How does a small helical protein cover a patch of alanines, leucines and phenylalanines while also satisfying the histidines, charged side chains and backbone groups around it? That was the problem posed by this site on an Fe-containing alcohol dehydrogenase-like C-terminal domain-containing protein from Opisthokonta. All structures and outcomes here were computed predictions, and none came from an assay.

The target's sequence: MLLAATLAGVGFGNAGVHLCHGMSYPISSQNPGYKHQGYDVDHPIIPHGVSVAVTAPAVFRFTAASNPDRHLAAAEAFGVDISNVKRESAGEVLGEALAKFLVELGDQPRGLKDLGFKHEDIDSLVEGTIPQQRVLMLAPNLSAELDREREELRGLLEQSMEY

The starting minibinder, 87 residues long: SPRKELKFIYRYTKDPILRRVAGELIELVDEGVSDRNLERAVARGLRRLARRSKDPVIRQIAREALESGHYFQYFVLYMMLYIVINQ

Predicted complex (target, then binder):
Amino acid sequence: MLLAATLAGVGFGNAGVHLCHGMSYPISSQNPGYKHQGYDVDHPIIPHGVSVAVTAPAVFRFTAASNPDRHLAAAEAFGVDISNVKRESAGEVLGEALAKFLVELGDQPRGLKDLGFKHEDIDSLVEGTIPQQRVLMLAPNLSAELDREREELRGLLEQSMEY
Amino acid sequence: SPRKELKFIYRYTKDPILRRVAGELIELVDEGVSDRNLERAVARGLRRLARRSKDPVIRQIAREALESGHYFQYFVLYMMLYIVINQ
């Protein structure tokens, strides 16, 4: 049974996490050889939290239209002065704040490039995300049309290469 | 400063256990506990959420954060993501 079918049946309301989780599967499975600092294992591994977090800045830029005010409130929590920020800029402002937050953590790779992925890997990552259809169906703003879904996922993964 | 992120979670979560965990962590930050002790407290909070939260999404997020080995970073990220999008 696919994870997507189970989540769709629950009416799962965490669409941004669904996008990050959907992309995390091919990121983890197509690991180009990354070994995470502090993991005492005898094989390359991208920890689940790393694979989910690496696309988060791009995802929040993409989801902002679904709830601009909540995105701005989160940006303020990350320390952004939002007093003059327009609602249509909520995604850019939060995405930038999240990227800075992840960089400041220190042990989080700064995008897919730090994990060893190259630009030519993006299409393979897109195709690996597609089988997670049920999880992606709950994501805000993601198109149900397959060609547009591919282009949207490509954009998210491209934005996640480096930050 | 972790305080602002914890206050956001505390203010906006609808889960009473997550609110209590966030509140307890704010108190520890205000007391000036070491980073190591804060991480231990976050791990305890995540275990409590994984067992006791009535929100299955929060339980899943807590289990995934525990697997990450970076408890505070992933607690903040996952819970803020969930709250921003859904709560």

The binder's fifth helix made most of the contacts, with support from helices 1 and 4. Each step made one mutation in the parent, meaning the best design so far, and only a superior variant replaced that parent.

## Step 1: Position 70

We begin in a binder loop, with H to D at position 70. The histidine had only grazed the target's H36 and D107. By the score, the variant was level with the parent. Aspartate found no lasting partner, and there had probably been little to lose.

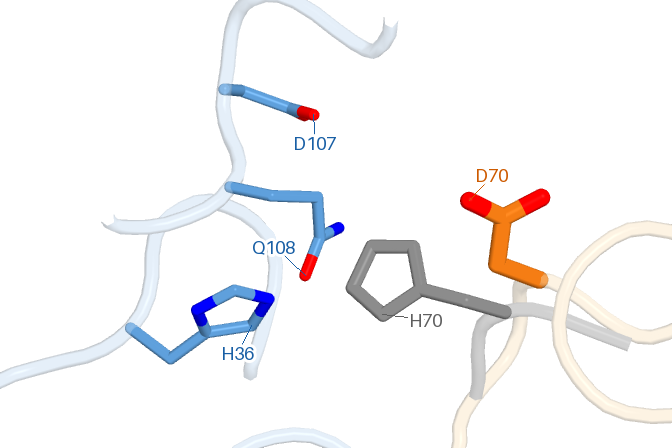
H to D at position 70, with the old side chain gray, the new one orange, and target residues H36, D107 and Q108 blue. Each close-up shows one of several predicted models, with close polar atoms joined by dashes; the text counts only contacts that most of the models share.

## Step 2: Position 86

Next came N to H at position 86, where helix 5 ended. The asparagine had rested against the target's G13 and N14 and hydrogen-bonded to their backbone. The result was essentially a tie. Histidine merely brushed the target's N14, suggesting that those bonds were dispensable in this parent.

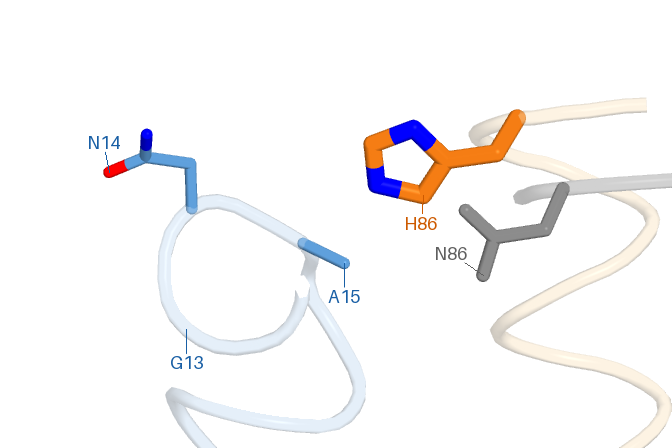
N to H at position 86, beside target residues G13, N14 and A15.

## Step 3: Position 74

In helix 5, Y to H at position 74 replaced a ring that lay on the target's G49 and hydrogen-bonded to its Q108. The score hardly moved. Histidine only skimmed the target's V50 and Q108, but the binder shifted and its Q87 reached the target's N67 and R70, perhaps in compensation.

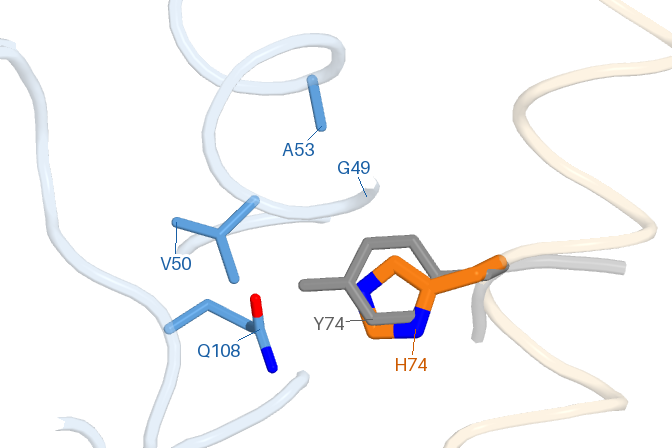
Y to H at position 74, with target residues G49, V50, A53 and Q108.

## Step 4: Position 70

H to N at position 70 again removed the faint contacts with the target's H36 and D107. This variant was comparable to the parent. Asparagine held no steady contact. In a shifted pose, the binder's N86 met the target's F12 while binder Y74 lost its bond to target Q108, possibly an even trade.

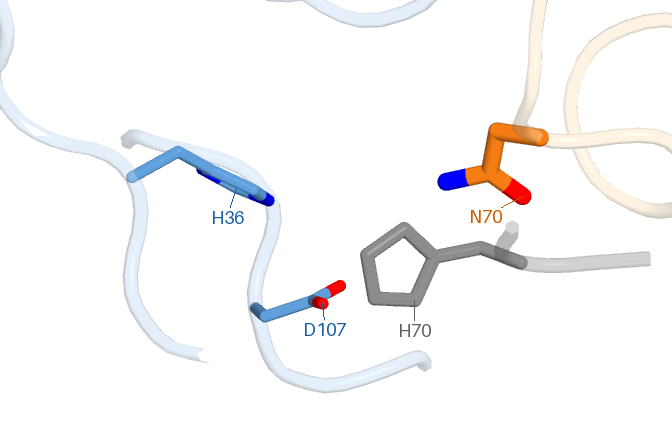
H to N at position 70, near target residues H36 and D107.

## Step 5: Position 68

In helix 4, S to E at position 68 lengthened a residue that had scarcely reached the target's Y39 and G49. Neither design was clearly superior by the score. Glutamate leaned on the target's H48 and hydrogen-bonded to its G49 backbone, but losing the bond between binder Y74 and target Q108 may have cancelled the gain.

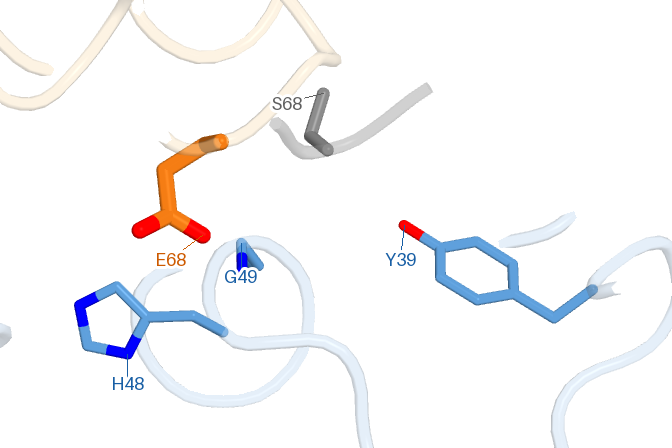
S to E at position 68, with target residues Y39, H48 and G49.

## Step 6: Position 81

L to F at position 81 enlarged a helix 5 leucine that had touched the target's F60. The score stayed about the same, so the starting design remained the parent. The ring contacted the target's A56 as well as F60, and apparently fitted without adding much.

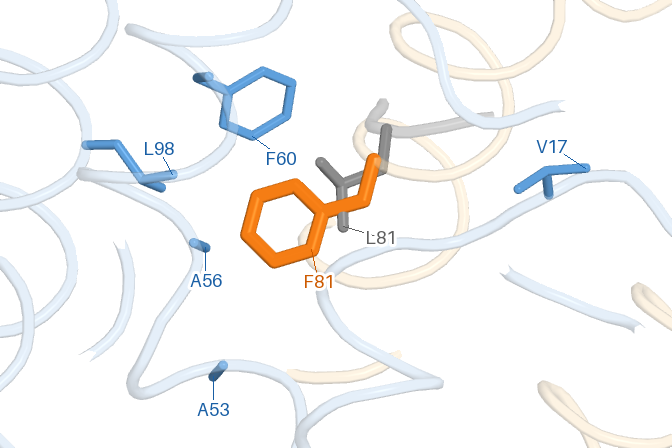
L to F at position 81, among target residues V17, A53, A56, F60 and L98.

## Step 7: Position 81

L to M at position 81 exchanged that same leucine on the target's F60 for an unbranched side chain. This variant was superior by the score and became the parent. Methionine kept the F60 contact and reached the target's V17 and C20. Elsewhere, binder Y74 hydrogen-bonded to the backbone of target V50, and binder L77 met target L98. A flexible, nonpolar chain probably followed this pocket's shape more closely than branched leucine or flat phenylalanine could.

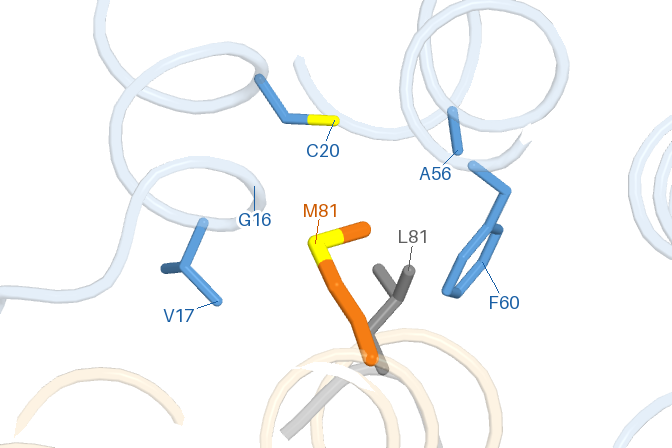
L to M at position 81, among target residues G16, V17, C20, A56 and F60.

## Step 8: Position 81

M to W at position 81 put an indole where methionine had contacted the target's V17, C20 and F60. By the score it was far inferior, and methionine stayed. No reliable binding pose emerged. Since phenylalanine had been tolerated, the likely trouble was the greater bulk of two fused rings.

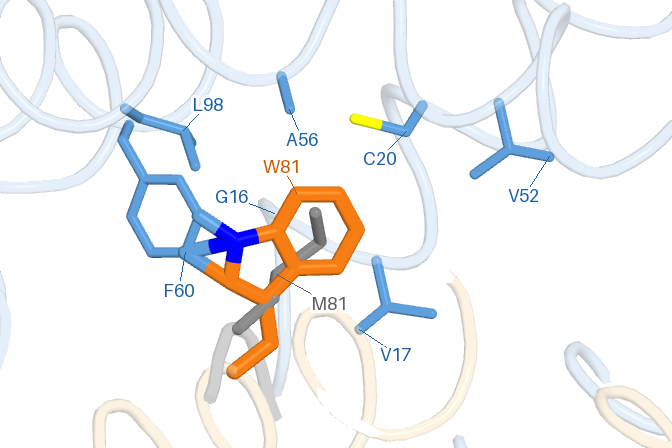
M to W at position 81, with target residues including V17, C20, A56 and F60.

## Step 9: Position 60

Back in helix 4, Q to E at position 60 placed a negative charge where glutamine had lightly touched the target's H21. The variant was on a par with the parent and was not kept. Glutamate made the same glancing contact, presumably too slight for its charge to matter.

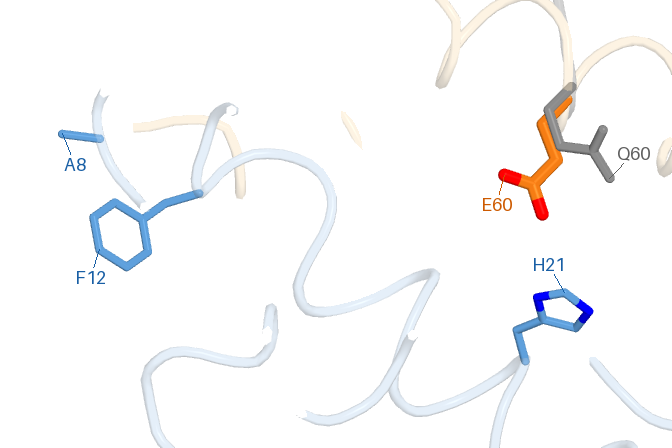
Q to E at position 60, near target residues A8, F12 and H21.

## Step 10: Position 73

Q to H at position 73 changed a helix 5 glutamine that had lain against the target's L102 and L105. The variant proved far superior by the score and was carried forward. Histidine nestled against the target's F101, E104 and L105 and hydrogen-bonded to that glutamate, while the binder's H70 also settled onto target L105. An imidazole offers both a flat face and a hydrogen-bond donor, which plausibly suited a spot where nonpolar side chains adjoined an acid.

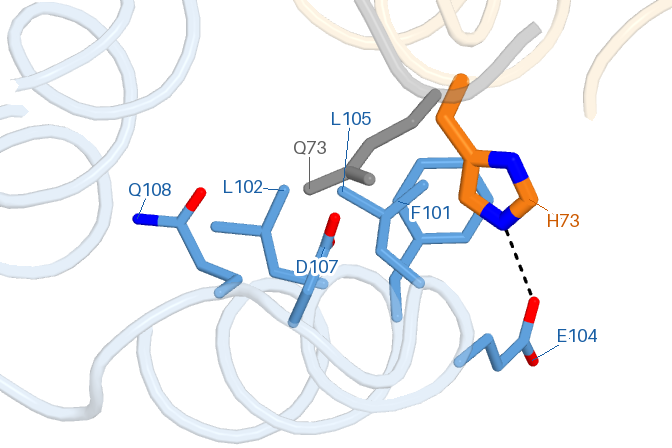
Q to H at position 73, with target residues including F101, L102, E104 and L105.

## Step 11: Position 81

M to P at position 81 replaced a side chain that by now touched the target's G16, V17, C20, A56 and F60. The outcome was far inferior by the score. The binder could not be placed with confidence. Proline is short and lacks the backbone hydrogen that a helix uses, so it may have both emptied the pocket and distorted helix 5.

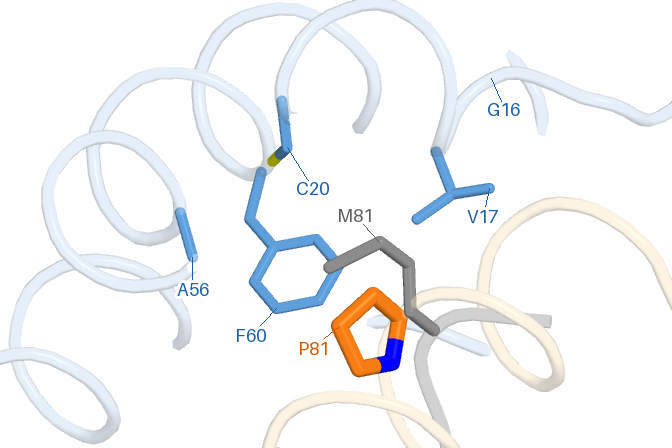
M to P at position 81, among target residues G16, V17, C20, A56 and F60.

## Step 12: Position 8

Over in helix 1, F to Y at position 8 added a hydroxyl to a ring that had covered the target's R70, A73, A74 and A77. That left the design far inferior by the score. Tyrosine retained only target A77, and helix 4 lost packing against the target's F12 and H48, although the binder's tip gained contacts. The alanine patch probably offered the hydroxyl neither room nor a partner.

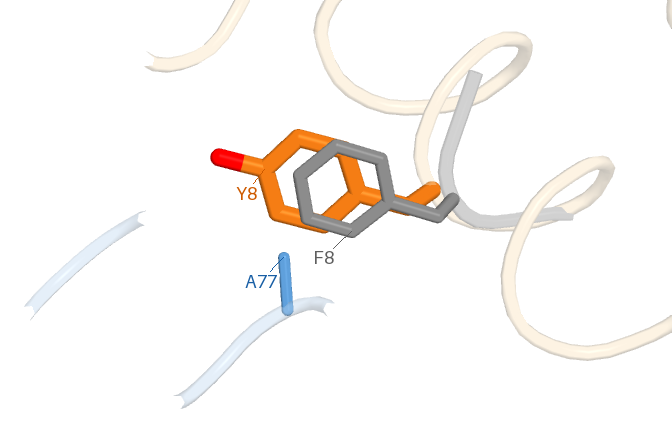
F to Y at position 8, beside target residue A77, with the old binder laid onto the new pose.

## Step 13: Position 64

E to G at position 64 removed a helix 4 side chain that had both touched and hydrogen-bonded to the target's H21 and H48. The score placed it as far inferior. Glycine barely reached target H48, and binder V57 and Y74 lost interactions, despite gains at binder Y82 and N86. Missing polar bonds and a more flexible helix could both have contributed.

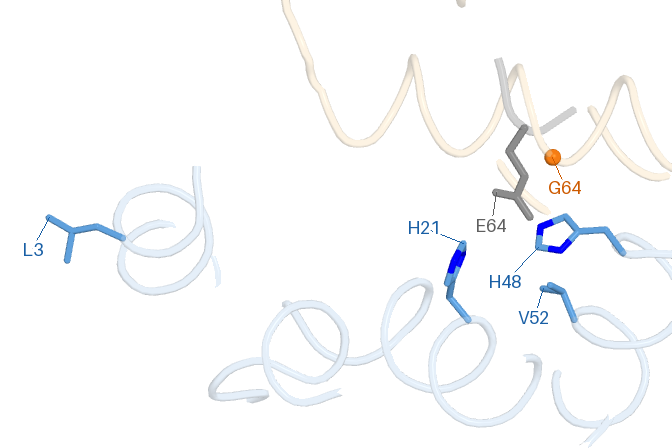
E to G at position 64, with target residues L3, H21, H48 and V52.

## Step 14: Position 86

N to F at position 86 replaced an asparagine that, in this parent, only brushed the target's A15 and V17. The mutant was far inferior by the score. Phenylalanine lay against the target's V10 and N14, and its neighbours gained contacts, but binder V57 left target F12. The contacts did not fully explain the drop. Histidine had been tolerated in an earlier parent, so perhaps a larger, wholly nonpolar ring suited this rim poorly.

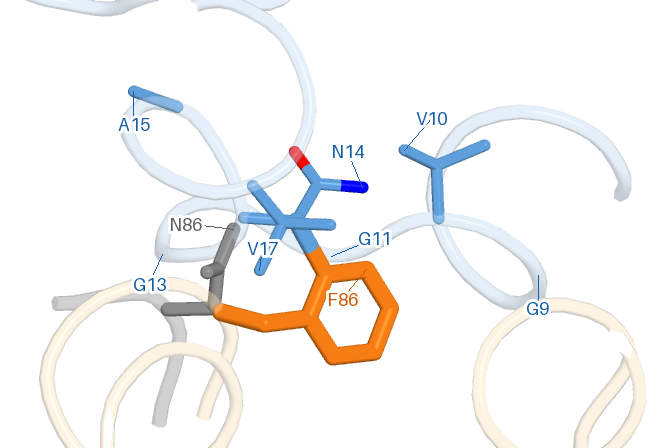
N to F at position 86, with target residues including V10, N14, A15 and V17.

## Step 15: Position 72

F to Y at position 72 added a hydroxyl to a helix 5 ring resting on the target's F101. Superior by the score, this variant became the parent. Tyrosine touched the same target residue, so the contacts left the gain unexplained. Its hydroxyl may simply have suited a partly exposed position.

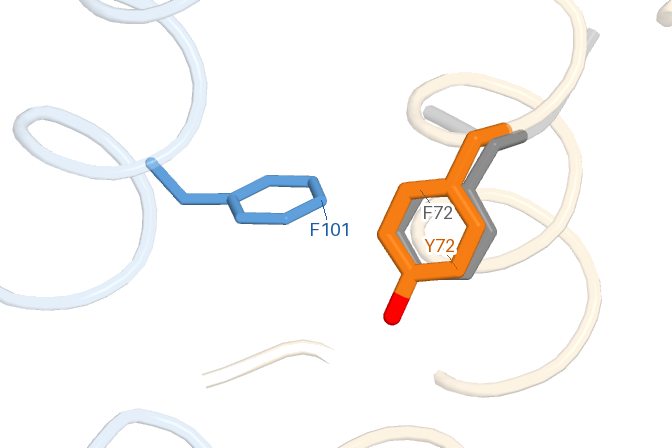
F to Y at position 72, beside target residue F101.

## Step 16: Position 8

F to E at position 8 put a carboxylate in place of the ring spanning the target's R70, A73, A74 and A77. By the score, the result was far inferior. Glutamate kept only target A77, and the pose shifted: binder K4 and Y12 lost contacts while binder M80 and V84 gained some. As with tyrosine, a polar group seemed ill matched to these alanines.

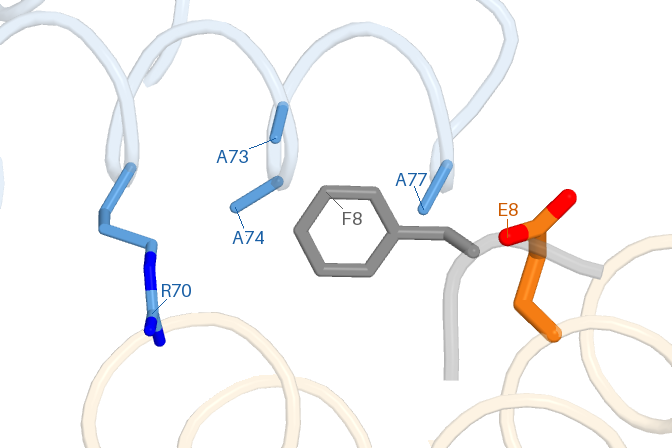
F to E at position 8, with target residues R70, A73, A74 and A77.

## Step 17: Position 73

H to Q at position 73 restored the starting residue, where histidine had contacted the target's F101, E104 and L105 and hydrogen-bonded to E104. The reversion was far inferior by the score. Glutamine touched only target L105, while binder H70 lost that leucine and binder I61 lost target V17. This supported the idea that the ring's packing and hydrogen bond mattered.

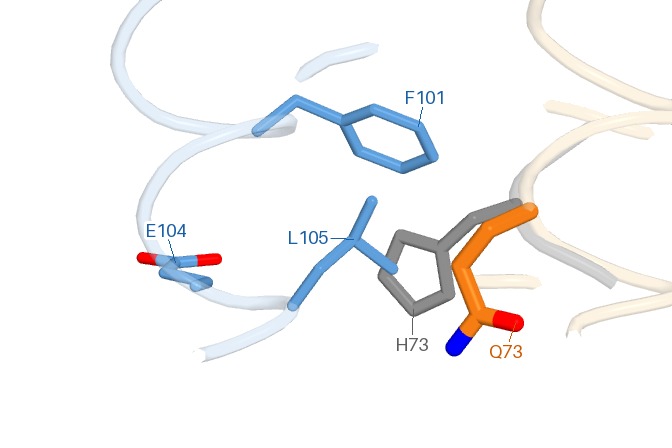
H to Q at position 73, with target residues F101, E104 and L105.

## Step 18: Position 70

H to Y at position 70 changed the loop histidine, which now lay against the target's L105 and D107 and hydrogen-bonded to the latter. The variant was inferior by the score and was set aside. Tyrosine made the same contacts, but binder H73 lost its packing against target E104. The larger ring may have disturbed that neighbour, whereas smaller replacements had been neutral in the starting design.

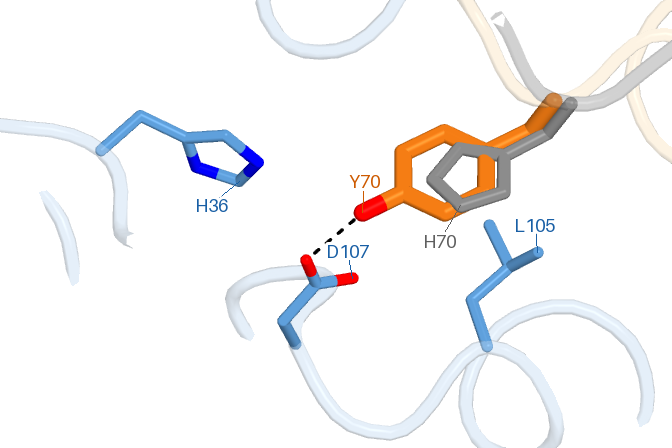
H to Y at position 70, near target residues H36, L105 and D107.

## What the predictions favored

The best design came from step 15 and combined L to M at position 81, Q to H at position 73 and F to Y at position 72. It was far superior to the start by the score, and its interface was predicted with confidence.

Its sequence: SPRKELKFIYRYTKDPILRRVAGELIELVDEGVSDRNLERAVARGLRRLARRSKDPVIRQIAREALESGHYYHYFVLYMMMYIVINQ

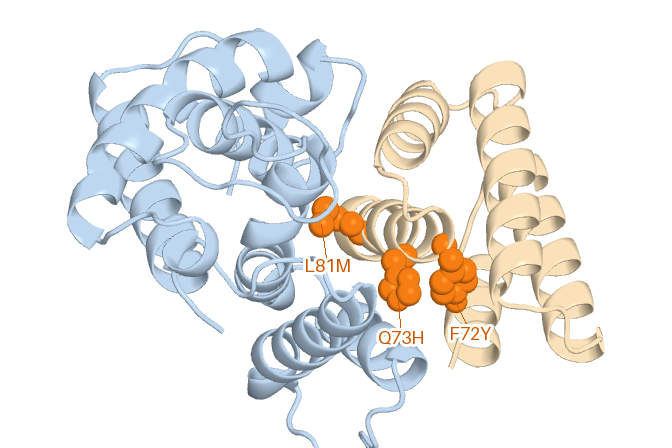
The whole final complex, with the target pale blue, the binder pale orange, and side chains that differ from the start as orange spheres.

So what did this target want? The predictions favored a largely nonpolar face on helix 5, built from binder L77, M80, M81, V84 and I85, with flexible methionine at position 81 reaching the target's V17, C20 and F60. They favored phenylalanine at binder position 8 over the alanine patch, and tyrosine at position 72 against target F101. For polar contacts, they preferred histidine at binder position 73, paired with target E104, and glutamate at position 64, paired with target H21.

Binder positions 60, 68 and 74 tolerated the one mutation tried at each. The predictions argued against tryptophan or proline at 81, polar groups at 8, glycine at 64, glutamine at 73, phenylalanine at 86 and, less strongly, tyrosine at 70.